# Mutating a minibinder against bacterial YbeY

The target was the bacterial endoribonuclease YbeY.

Target sequence: MTSIEIFNQYPQESIDIKPLRSLIDRVLKTEKWNFHINLIIVGDSEICRLNRLFLSTDDVTDVIAFSSGDDDPPGGEIYLSLDQAKIQAEEASESLLKAASRLTVHGILHLGGWDDVTDSDRDRMLKHGEVYLSGMR

Starting binder: RKLKKSELRKIVKKVLSEMLSDYIKKLREAGGGDDDDIQVPNPENIPPYTRDDFIELLRKELKKYSGDGVDEEDIEELKELIHEFIKK

Folding the sequences together gives this model.
């Protein structure tokens, strides 16, 4: 049984989570994944802290997916930085919602087993994710 | 005794799951103020865990399987196995 929870923990502004919930549901149904998904929207400070805590790295990242491992069905938690989504939205001349949606889809695909180790894998994963964003502004 | 890789994965999974569940529980508690129009997120508060806390939790869980003396090579393997559960 799937479940979707979204926690908006970004301190300066909220994003409408209703379209994000609909997007996650559509991805899970299309991929036929029965996941438990927690999406947590944070800022750069918190996502950097999580990187240091679990991975001992200072890299700036836009999304982190925590997998439940080899459980069936898989699932987990997705942390996304709204700070990074804002930067990406401005760079691509698109809405913040579309940029946040892109990061959300990327996280879900990781939980579903997609990987972006090679440039070719990354290109395929990004192209696949863009299908879900079709028609968004 | 030498633990199997599958046992080490179970340790990583258990510790990560417990830490993340605790964090989610705190997020739910912060969001539950029915009489307050303004909800203050707590992203800058002292996190419940430091890196040292995380490593110590891994060590404690490993100790349940190995008994006396924790093998530091197993600790290093647990650190590497974390990457199987975290993707960016």
């Amino acid at each position: 049984m799937t479940s979707i929870e979204i926690f908006n923990q970004y301190p300066q502004e909220s994003i409408d989570i209703k379209p994000l919930r609909s997007l996650i549901d559509r991805v899970l149904k299309t991929e036929k994944w029965n996941f438990h998904i927690n999406l947590i929207i944070v800022g750069d400070s918190e996502i950097c802290r999580l990187n240091r805590l679990f991975l001992s790295t200072d890299d700036v990242t836009d999304v982190i997916a925590f997998s439940s491992g080899d459980d069936d069905p898989p699932g987990g938690e997705i942390y996304l930085s709204l700070d990074q989504a804002k930067i990406q939205a401005e760079e691509a001349s698109e809405s913040l919602l579309k940029a946040a949606s892109r990061l959300t889809v990327h996280g879900i695909l990781h939980l579903g087993g997609w990987d972006d180790v090679t440039d070719s894998d990354r290109d395929r994963m990004l192209k696949h994710g863009e299908v879900y964003l079709s028609g968004m502004r | 005794r030498k633990l199997k890789k599958s046992e080490l994965r179970k340790i990583v999974k258990k510790v990560l799951s417990e830490m993340l569940s605790d964090y989610i529980k705190k997020l739910r508690e912060a969001g539950g103020g029915d009489d307050d129009d303004i909800q203050v997120p707590n992203p800058e508060n002292i996190p419940p865990y430091t890196r040292d806390d995380f490593i110590e939790l891994l060590r404690k869980e490993l100790k349940k399987y190995s008994g006396d003396g924790v093998d530091e090579e197993d600790i290093e393997e647990l650190k590497e196995l974390i990457h199987e559960f975290i993707k960016k």

All structures and outcomes here reflect how a model saw the interface, and none was measured in a lab.

## 1. Position 51

Glutamate in place of the binder's Arg51 made a much poorer predicted binder. From the second helix, the arginine had hydrogen-bonded to the backbone of target Leu53 and Phe54 and rested against Leu53 and Ser56. Glutamate only grazed Leu53. It is shorter and cannot donate hydrogen bonds to backbone carbonyls, which probably explained the loss.

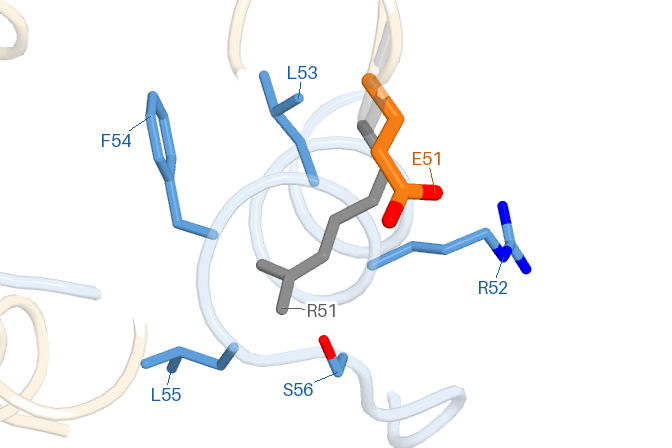
Glutamate in place of Arg51 near target Leu53, Phe54 and Ser56, with the old side chain gray, the new one orange and target residues blue. The close-ups each come from a single predicted structure, whose polar contacts are dashed; the text follows the consensus of the predictions, so the two can differ.

## 2. Positions 51 and 80

With asparagine in place of Arg51 and lysine in place of Glu80, predicted affinity was lower. Asparagine, a hydrogen-bond donor, kept the bond to the backbone of target Leu53 but lost arginine's other contacts. Neither residue at binder position 80 engaged the target consistently. The shorter reach at 51 was the likelier cause, though the mutations were not separated.

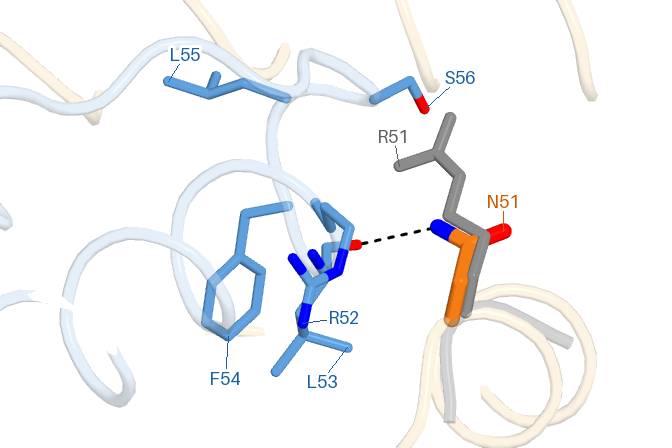
Asparagine in place of Arg51, beside target Leu53, Phe54 and Ser56.

## 3. Position 20

Tyrosine in place of Leu20, in the first helix, was predicted to be harmful. Leucine had touched target Phe66, and the larger ring also reached Phe54 and Tyr79. Nearby, binder Tyr23 gained a hydrogen bond to target Gln9, while binder Leu27 lost target Ile40. The extra bulk may have disturbed how the helix sat.

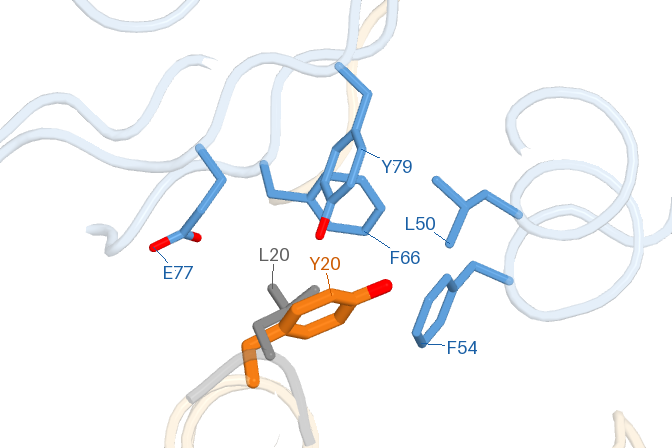
Tyrosine in place of Leu20, among target Phe54, Phe66 and Tyr79.

## 4. Position 85

Histidine in place of Phe85 left the binder less likely to bind, by the model. This residue at the end of the third helix kept its backbone hydrogen bond with target Ser67, but the smaller, more polar ring no longer lay against Gly69. Binder Lys88 also lost target Leu55 and Ile64. The phenyl ring may have helped seat the binder's tail.

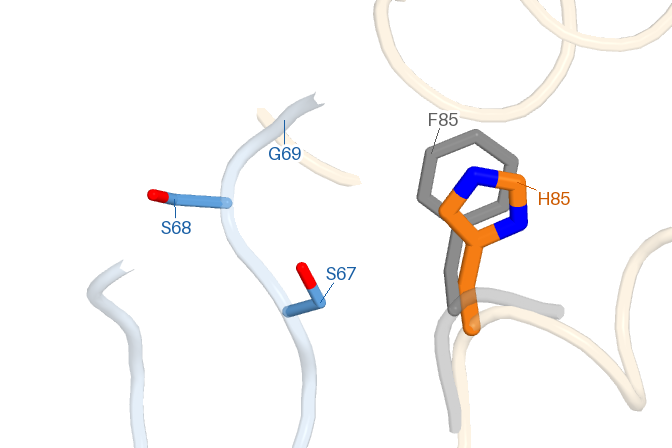
Histidine in place of Phe85, next to target Ser67, Ser68 and Gly69.

## 5. Positions 43 and 49

This variant had asparagine in place of Pro43 and phenylalanine in place of Tyr49, and it was a poorer predicted binder. Both loop residues had only brushed the target. Asn43 made no lasting contact, whereas Phe49 nestled against target Leu50, Leu53 and Phe54 and formed a backbone hydrogen bond to Arg49. Meanwhile, binder Met19 lost target Phe54 and binder Lys88 lost target Ile64. Those losses, or a looser loop without proline, may have outweighed the gains.

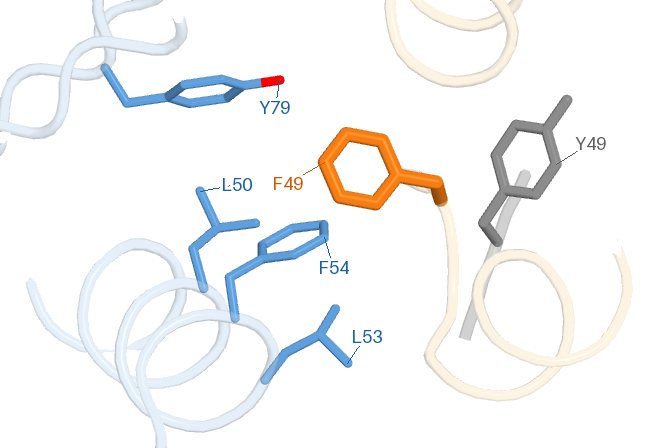
Phenylalanine in place of Tyr49 near target Leu50, Leu53 and Phe54, with the old binder superimposed on the new pose.

## 6. Positions 50 and 86

Predicted affinity fell sharply with valine in place of Thr50 and lysine in place of Ile86. The model could not place this binder reliably, so there were no new contacts to interpret. In the parent, Thr50 had only skimmed target Leu53, while Ile86 sat among target Phe54, Leu55 and Phe66. A charge in that greasy patch was the more plausible culprit, although it was not tested alone.

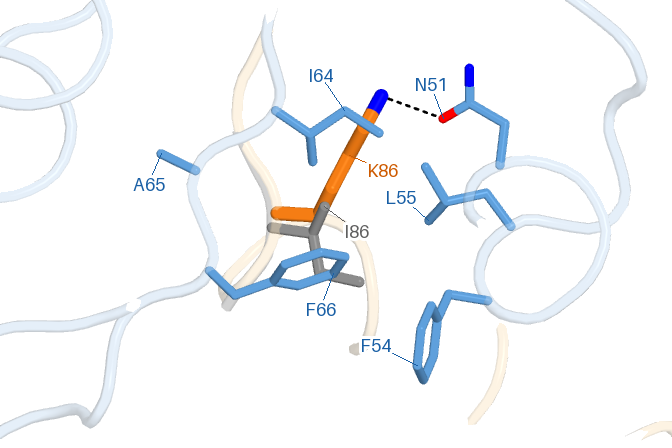
Lysine in place of Ile86, with target Phe54, Leu55 and Phe66.

## 7. Position 87

Leucine in place of Lys87 was predicted to be harmless but no better, so the parent stayed. Both residues made a backbone hydrogen bond with target Ala65 and leaned on His110. The position apparently contributed through its main chain and the carbon portion of its side chain, without needing a positive charge.

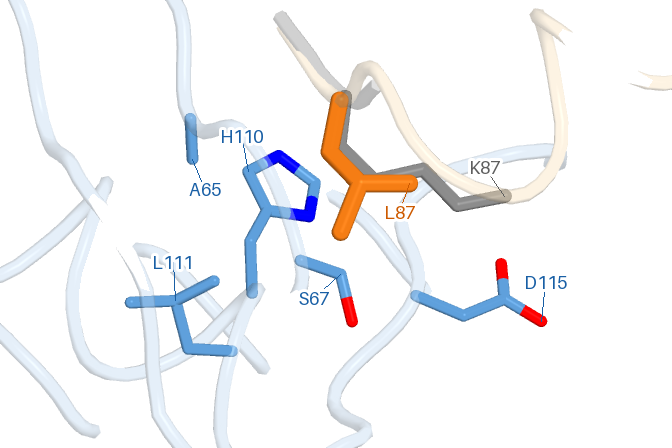
Leucine in place of Lys87, beside target Ala65 and His110.

## 8. Positions 24 and 41

Arginine in place of Ile24, together with lysine in place of Pro41, left predicted affinity about the same. Arg24 retained isoleucine's contacts with target Phe7 and Asn38, giving up Ile40 and forming a salt bridge with Glu77. Binder position 41 had no regular partner before or after. Arginine's long carbon stem probably stood in for isoleucine on the face of the target's sheet.

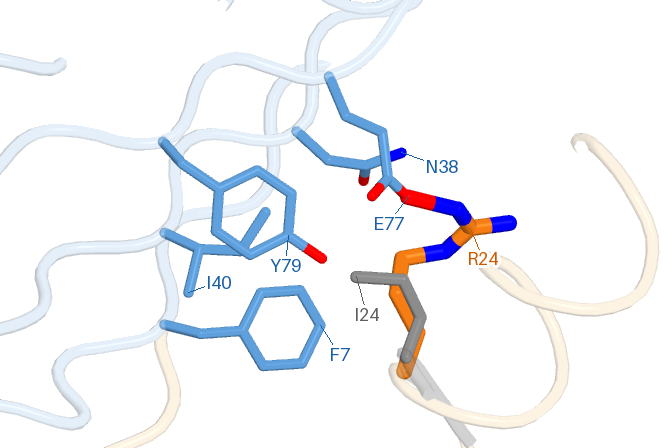
Arginine in place of Ile24, near target Phe7, Asn38, Ile40 and Glu77.

## 9. Position 82

By the model, tyrosine in place of Ile82 made binding far less likely. Isoleucine, in the third helix, had made only glancing contact with target Phe54 and Leu55. Tyrosine pressed against both and hydrogen-bonded to the Phe54 backbone, so the contacts did not explain the result. Isoleucine may have mattered for the binder's own packing.

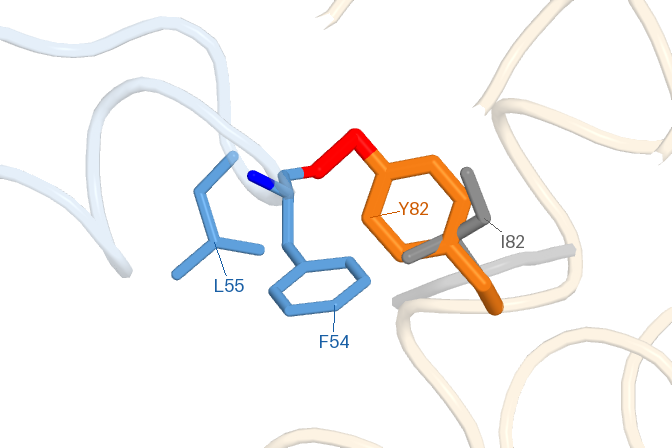
Tyrosine in place of Ile82, beside target Phe54 and Leu55.

## 10. Positions 20 and 24

With valine in place of both Leu20 and Ile24, the variant was about as likely to bind as the parent, by the model. Val20 still met target Phe66, and Val24 kept Phe7 and Asn38 while losing Ile40. Both also touched target Glu77. This face of the first helix seemed to tolerate smaller aliphatic side chains, but gained nothing from them.

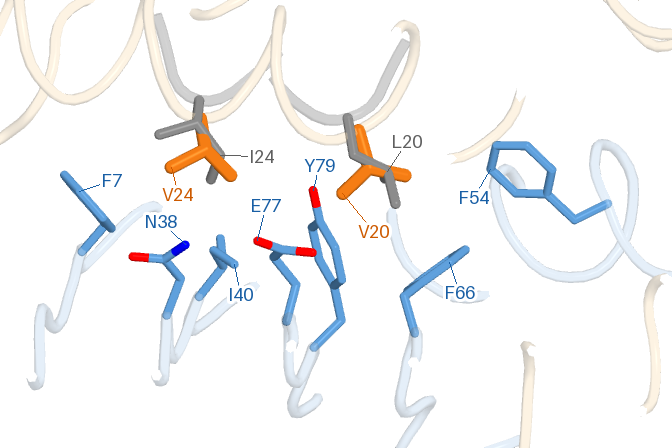
Valine in place of Leu20 and Ile24, facing target Phe7, Asn38, Phe66 and Glu77.

## 11. Positions 24 and 86

Combining arginine in place of Ile24 with leucine in place of Ile86 lowered predicted affinity. Arg24 again paired with target Glu77. Leu86 kept target Leu55 and Phe66 but traded Phe54 for Ile64, and binder Lys88 lost target Leu55 and Ile64. Since Arg24 had been tolerated in variant 8, suspicion fell on Leu86. Isoleucine's branching, as well as its hydrophobicity, may have suited this patch.

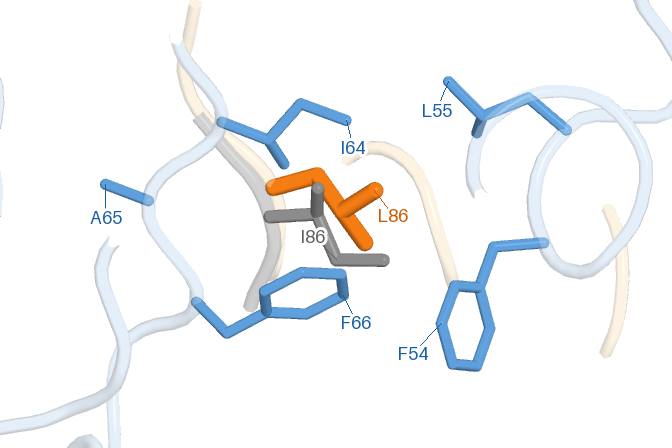
Leucine in place of Ile86, among target Phe54, Leu55, Ile64 and Phe66.

## 12. Positions 87 and 88

Aspartate in place of Lys87 and histidine in place of Lys88 were together predicted to be harmful. Asp87 preserved the contacts with target Ala65 and His110. His88, the final residue, kept target Leu55 and Ile64 but lost Thr61 and the backbone hydrogen bond to His110. That lost anchor could explain the drop, as could the new negative charge at 87.

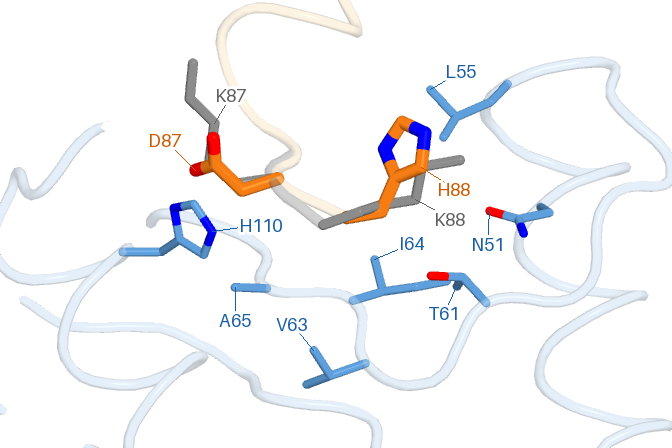
Aspartate in place of Lys87 and histidine in place of Lys88, near target Leu55, Thr61, Ala65 and His110.

## 13. Positions 13 and 88

Predicted affinity hardly moved with histidine in place of Lys13 and glutamate in place of Lys88. In the first helix, His13 replaced a salt bridge to target Asp71 with hydrogen bonds to Asp71 and the Ser68 backbone. Glu88 lost target Ile64 but held Leu55, Thr61 and the backbone bond to His110. Keeping that bond seemed to matter more than the side chain's charge.

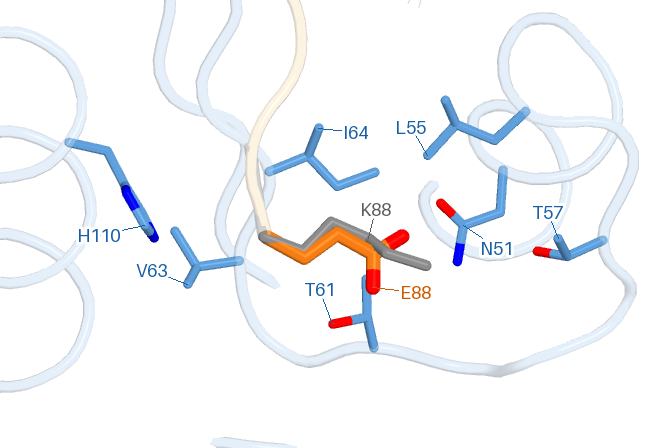
Glutamate in place of Lys88, near target Leu55, Thr61 and His110.

## 14. Positions 23 and 37

Glutamate in place of Tyr23 and tyrosine in place of Asp37 gave a better predicted binder, which became the parent. Tyr23 had hydrogen-bonded to target Glu46 and touched Tyr79. Glu23 instead formed a salt bridge with target Arg49, despite lying near the like-charged Glu46. In the loop, Asp37 had lacked a stable partner, whereas Tyr37 lay across target Ile6, Asn8 and Ile17.

Binder Leu16 also gained target Phe66, and binder Tyr49 settled against target Leu53. Covering nonpolar surface with the new ring and forming the ion pair were both plausible benefits, but neither mutation was tried alone.

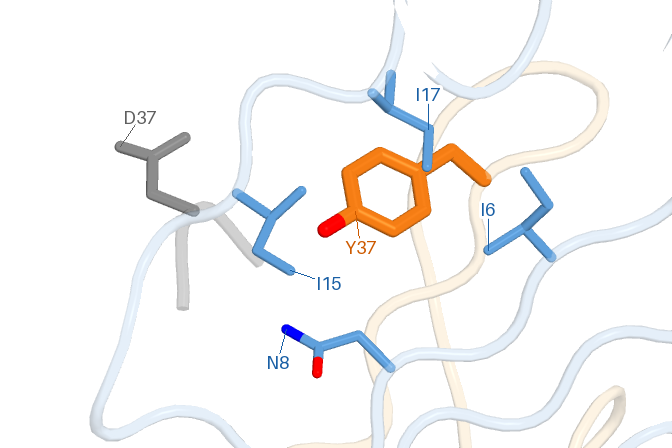
Tyrosine in place of Asp37 near target Ile6, Asn8 and Ile17, with the old binder superimposed on the new pose.

## 15. Positions 20 and 28

Phenylalanine in place of Leu20, with leucine in place of Arg28, made binding less likely than for the new parent, by the model. Phe20 spread over target Phe54, Phe66, Glu77 and Tyr79, but binder Leu16 lost target Phe66 and binder Met19 lost target Leu53. Leu28 kept target Phe7 and forfeited the salt bridge with Glu5. Either mutation could have been responsible, though the result echoed the aromatic ring at 20 in variant 3.

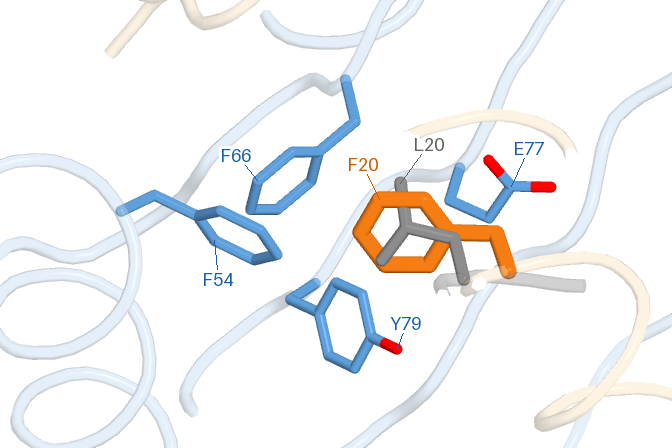
Phenylalanine in place of Leu20, among target Phe54, Phe66, Glu77 and Tyr79.

## 16. Positions 54 and 82

A far poorer predicted binder resulted from leucine in place of the binder's Phe54 and aspartate in place of Ile82. Leu54 still met target Leu53 and Phe54, and Asp82 only brushed target Phe54. These modest contact changes did not account for so large a drop. As in variant 9, removing Ile82 may have upset the binder's own packing, though the smaller residue at 54 could have contributed.

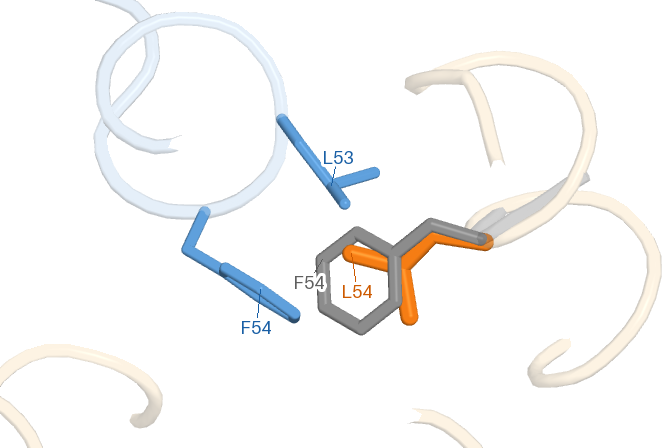
Leucine in place of binder Phe54, against target Leu53 and Phe54.

## 17. Positions 27 and 88

With glutamate in place of Leu27 and arginine in place of Lys88, predicted affinity went down. Glu27 stayed against target Phe7 and Gln9 and hydrogen-bonded to Gln9, but lost Ile40. Arg88 gave up a hydrogen bond to target Asn51 while gaining Leu55, Ile64 and a salt bridge with Asp59. Binder Tyr37 lost its contact with target Ile6, and binder Ile38 lost its backbone bond to the same residue. A carboxylate on this largely nonpolar surface may have unsettled the neighboring strand pairing.

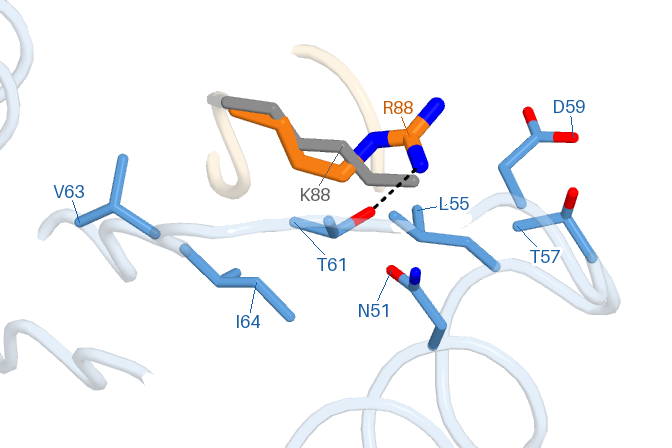
Arginine in place of Lys88, near target Asn51, Leu55, Asp59 and Ile64.

## 18. Positions 36 and 88

Tyrosine in place of Asp36 plus arginine in place of Lys88 was predicted to be neutral, and the parent was kept. Tyr36 preserved a backbone hydrogen bond with target Ile6 and lay against Arg21, where aspartate had made a salt bridge. Arg88 again reached target Asp59, Leu55 and Ile64, this time keeping Asn51. Its tolerance here pointed toward Glu27 as the trouble in variant 17.

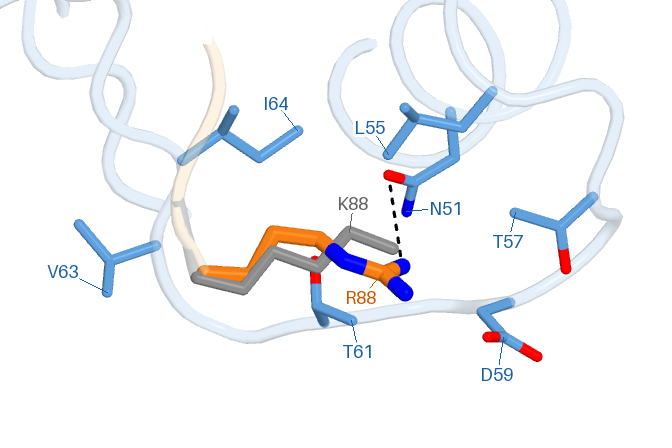
Arginine in place of Lys88, with target Asn51, Asp59 and Thr61.

## 19. Position 48

Lysine in place of Pro48 was predicted to be helpful, and it was carried forward. The loop proline had simply rested against target Arg49. Lysine kept that contact, despite the like charge, and added a salt bridge with target Glu46 and a hydrogen bond to Gln9. Binder Val40, Pro43 and Ile82 also gained contacts with target Asn8, Pro11 and Phe54, respectively. Lysine probably complemented binder Glu23, giving the target's Glu46 and Arg49 each an oppositely charged partner.

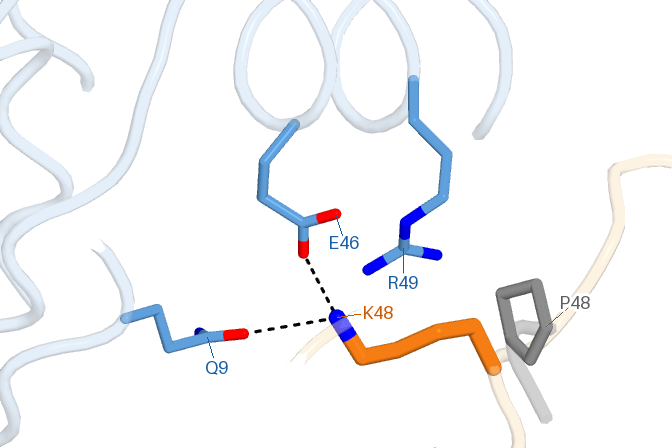
Lysine in place of Pro48, near target Gln9, Glu46 and Arg49.

## The final design and what YbeY favors

Variant 19 was the best overall, carrying glutamate in place of Tyr23, tyrosine in place of Asp37 and lysine in place of Pro48. Its predicted affinity was far higher than the starting binder's, and its interface was modelled with confidence.

Final sequence: RKLKKSELRKIVKKVLSEMLSDEIKKLREAGGGDDDYIQVPNPENIPKYTRDDFIELLRKELKKYSGDGVDEEDIEELKELIHEFIKK

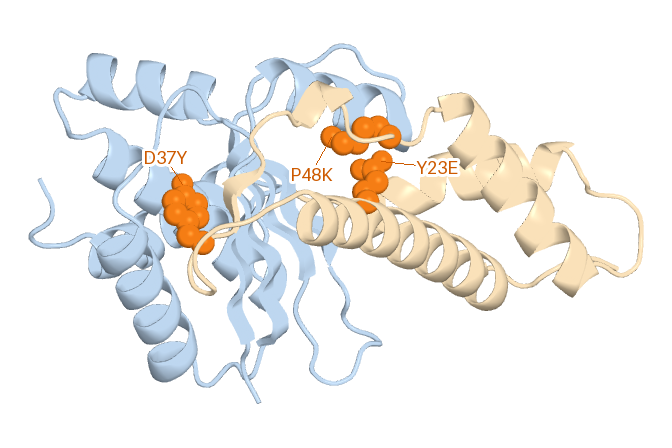
The final complex, with the target pale blue, the binder pale orange and side chains that differ from the start as orange spheres.

The predictions favored hydrophobic cover for target Leu53, Phe54, Leu55 and Phe66, supplied by binder Leu16, Met19, Leu20, Phe54 and Ile86. Position 20 did best with an aliphatic residue, and 82 and 86 with isoleucine. Position 51 favored arginine, a long donor able to reach the target's backbone.

At the target's sheet, the favored design paired binder residues 38 to 40 with the backbone of target Ile6 and Asn8, and placed Tyr37 over target Ile6 and Ile17. Binder Leu27 and Arg28 covered target Phe7, while position 24 accepted isoleucine, valine or arginine. Target Glu46 and Arg49 were best met by lysine at 48 and glutamate at 23, although only the lysine was tested alone.

In the tail, the predictions favored phenylalanine at 85 and intact backbone bonds to target Ser67, Ala65 and His110, with more freedom in the side chains at 87 and 88. They argued against an acid at 51, aromatic rings at 20 or 82 and, less directly, charges at 27, 82 or 86. Added contacts alone were a poor guide, since several larger side chains touched more of the target yet gave poorer predicted binders.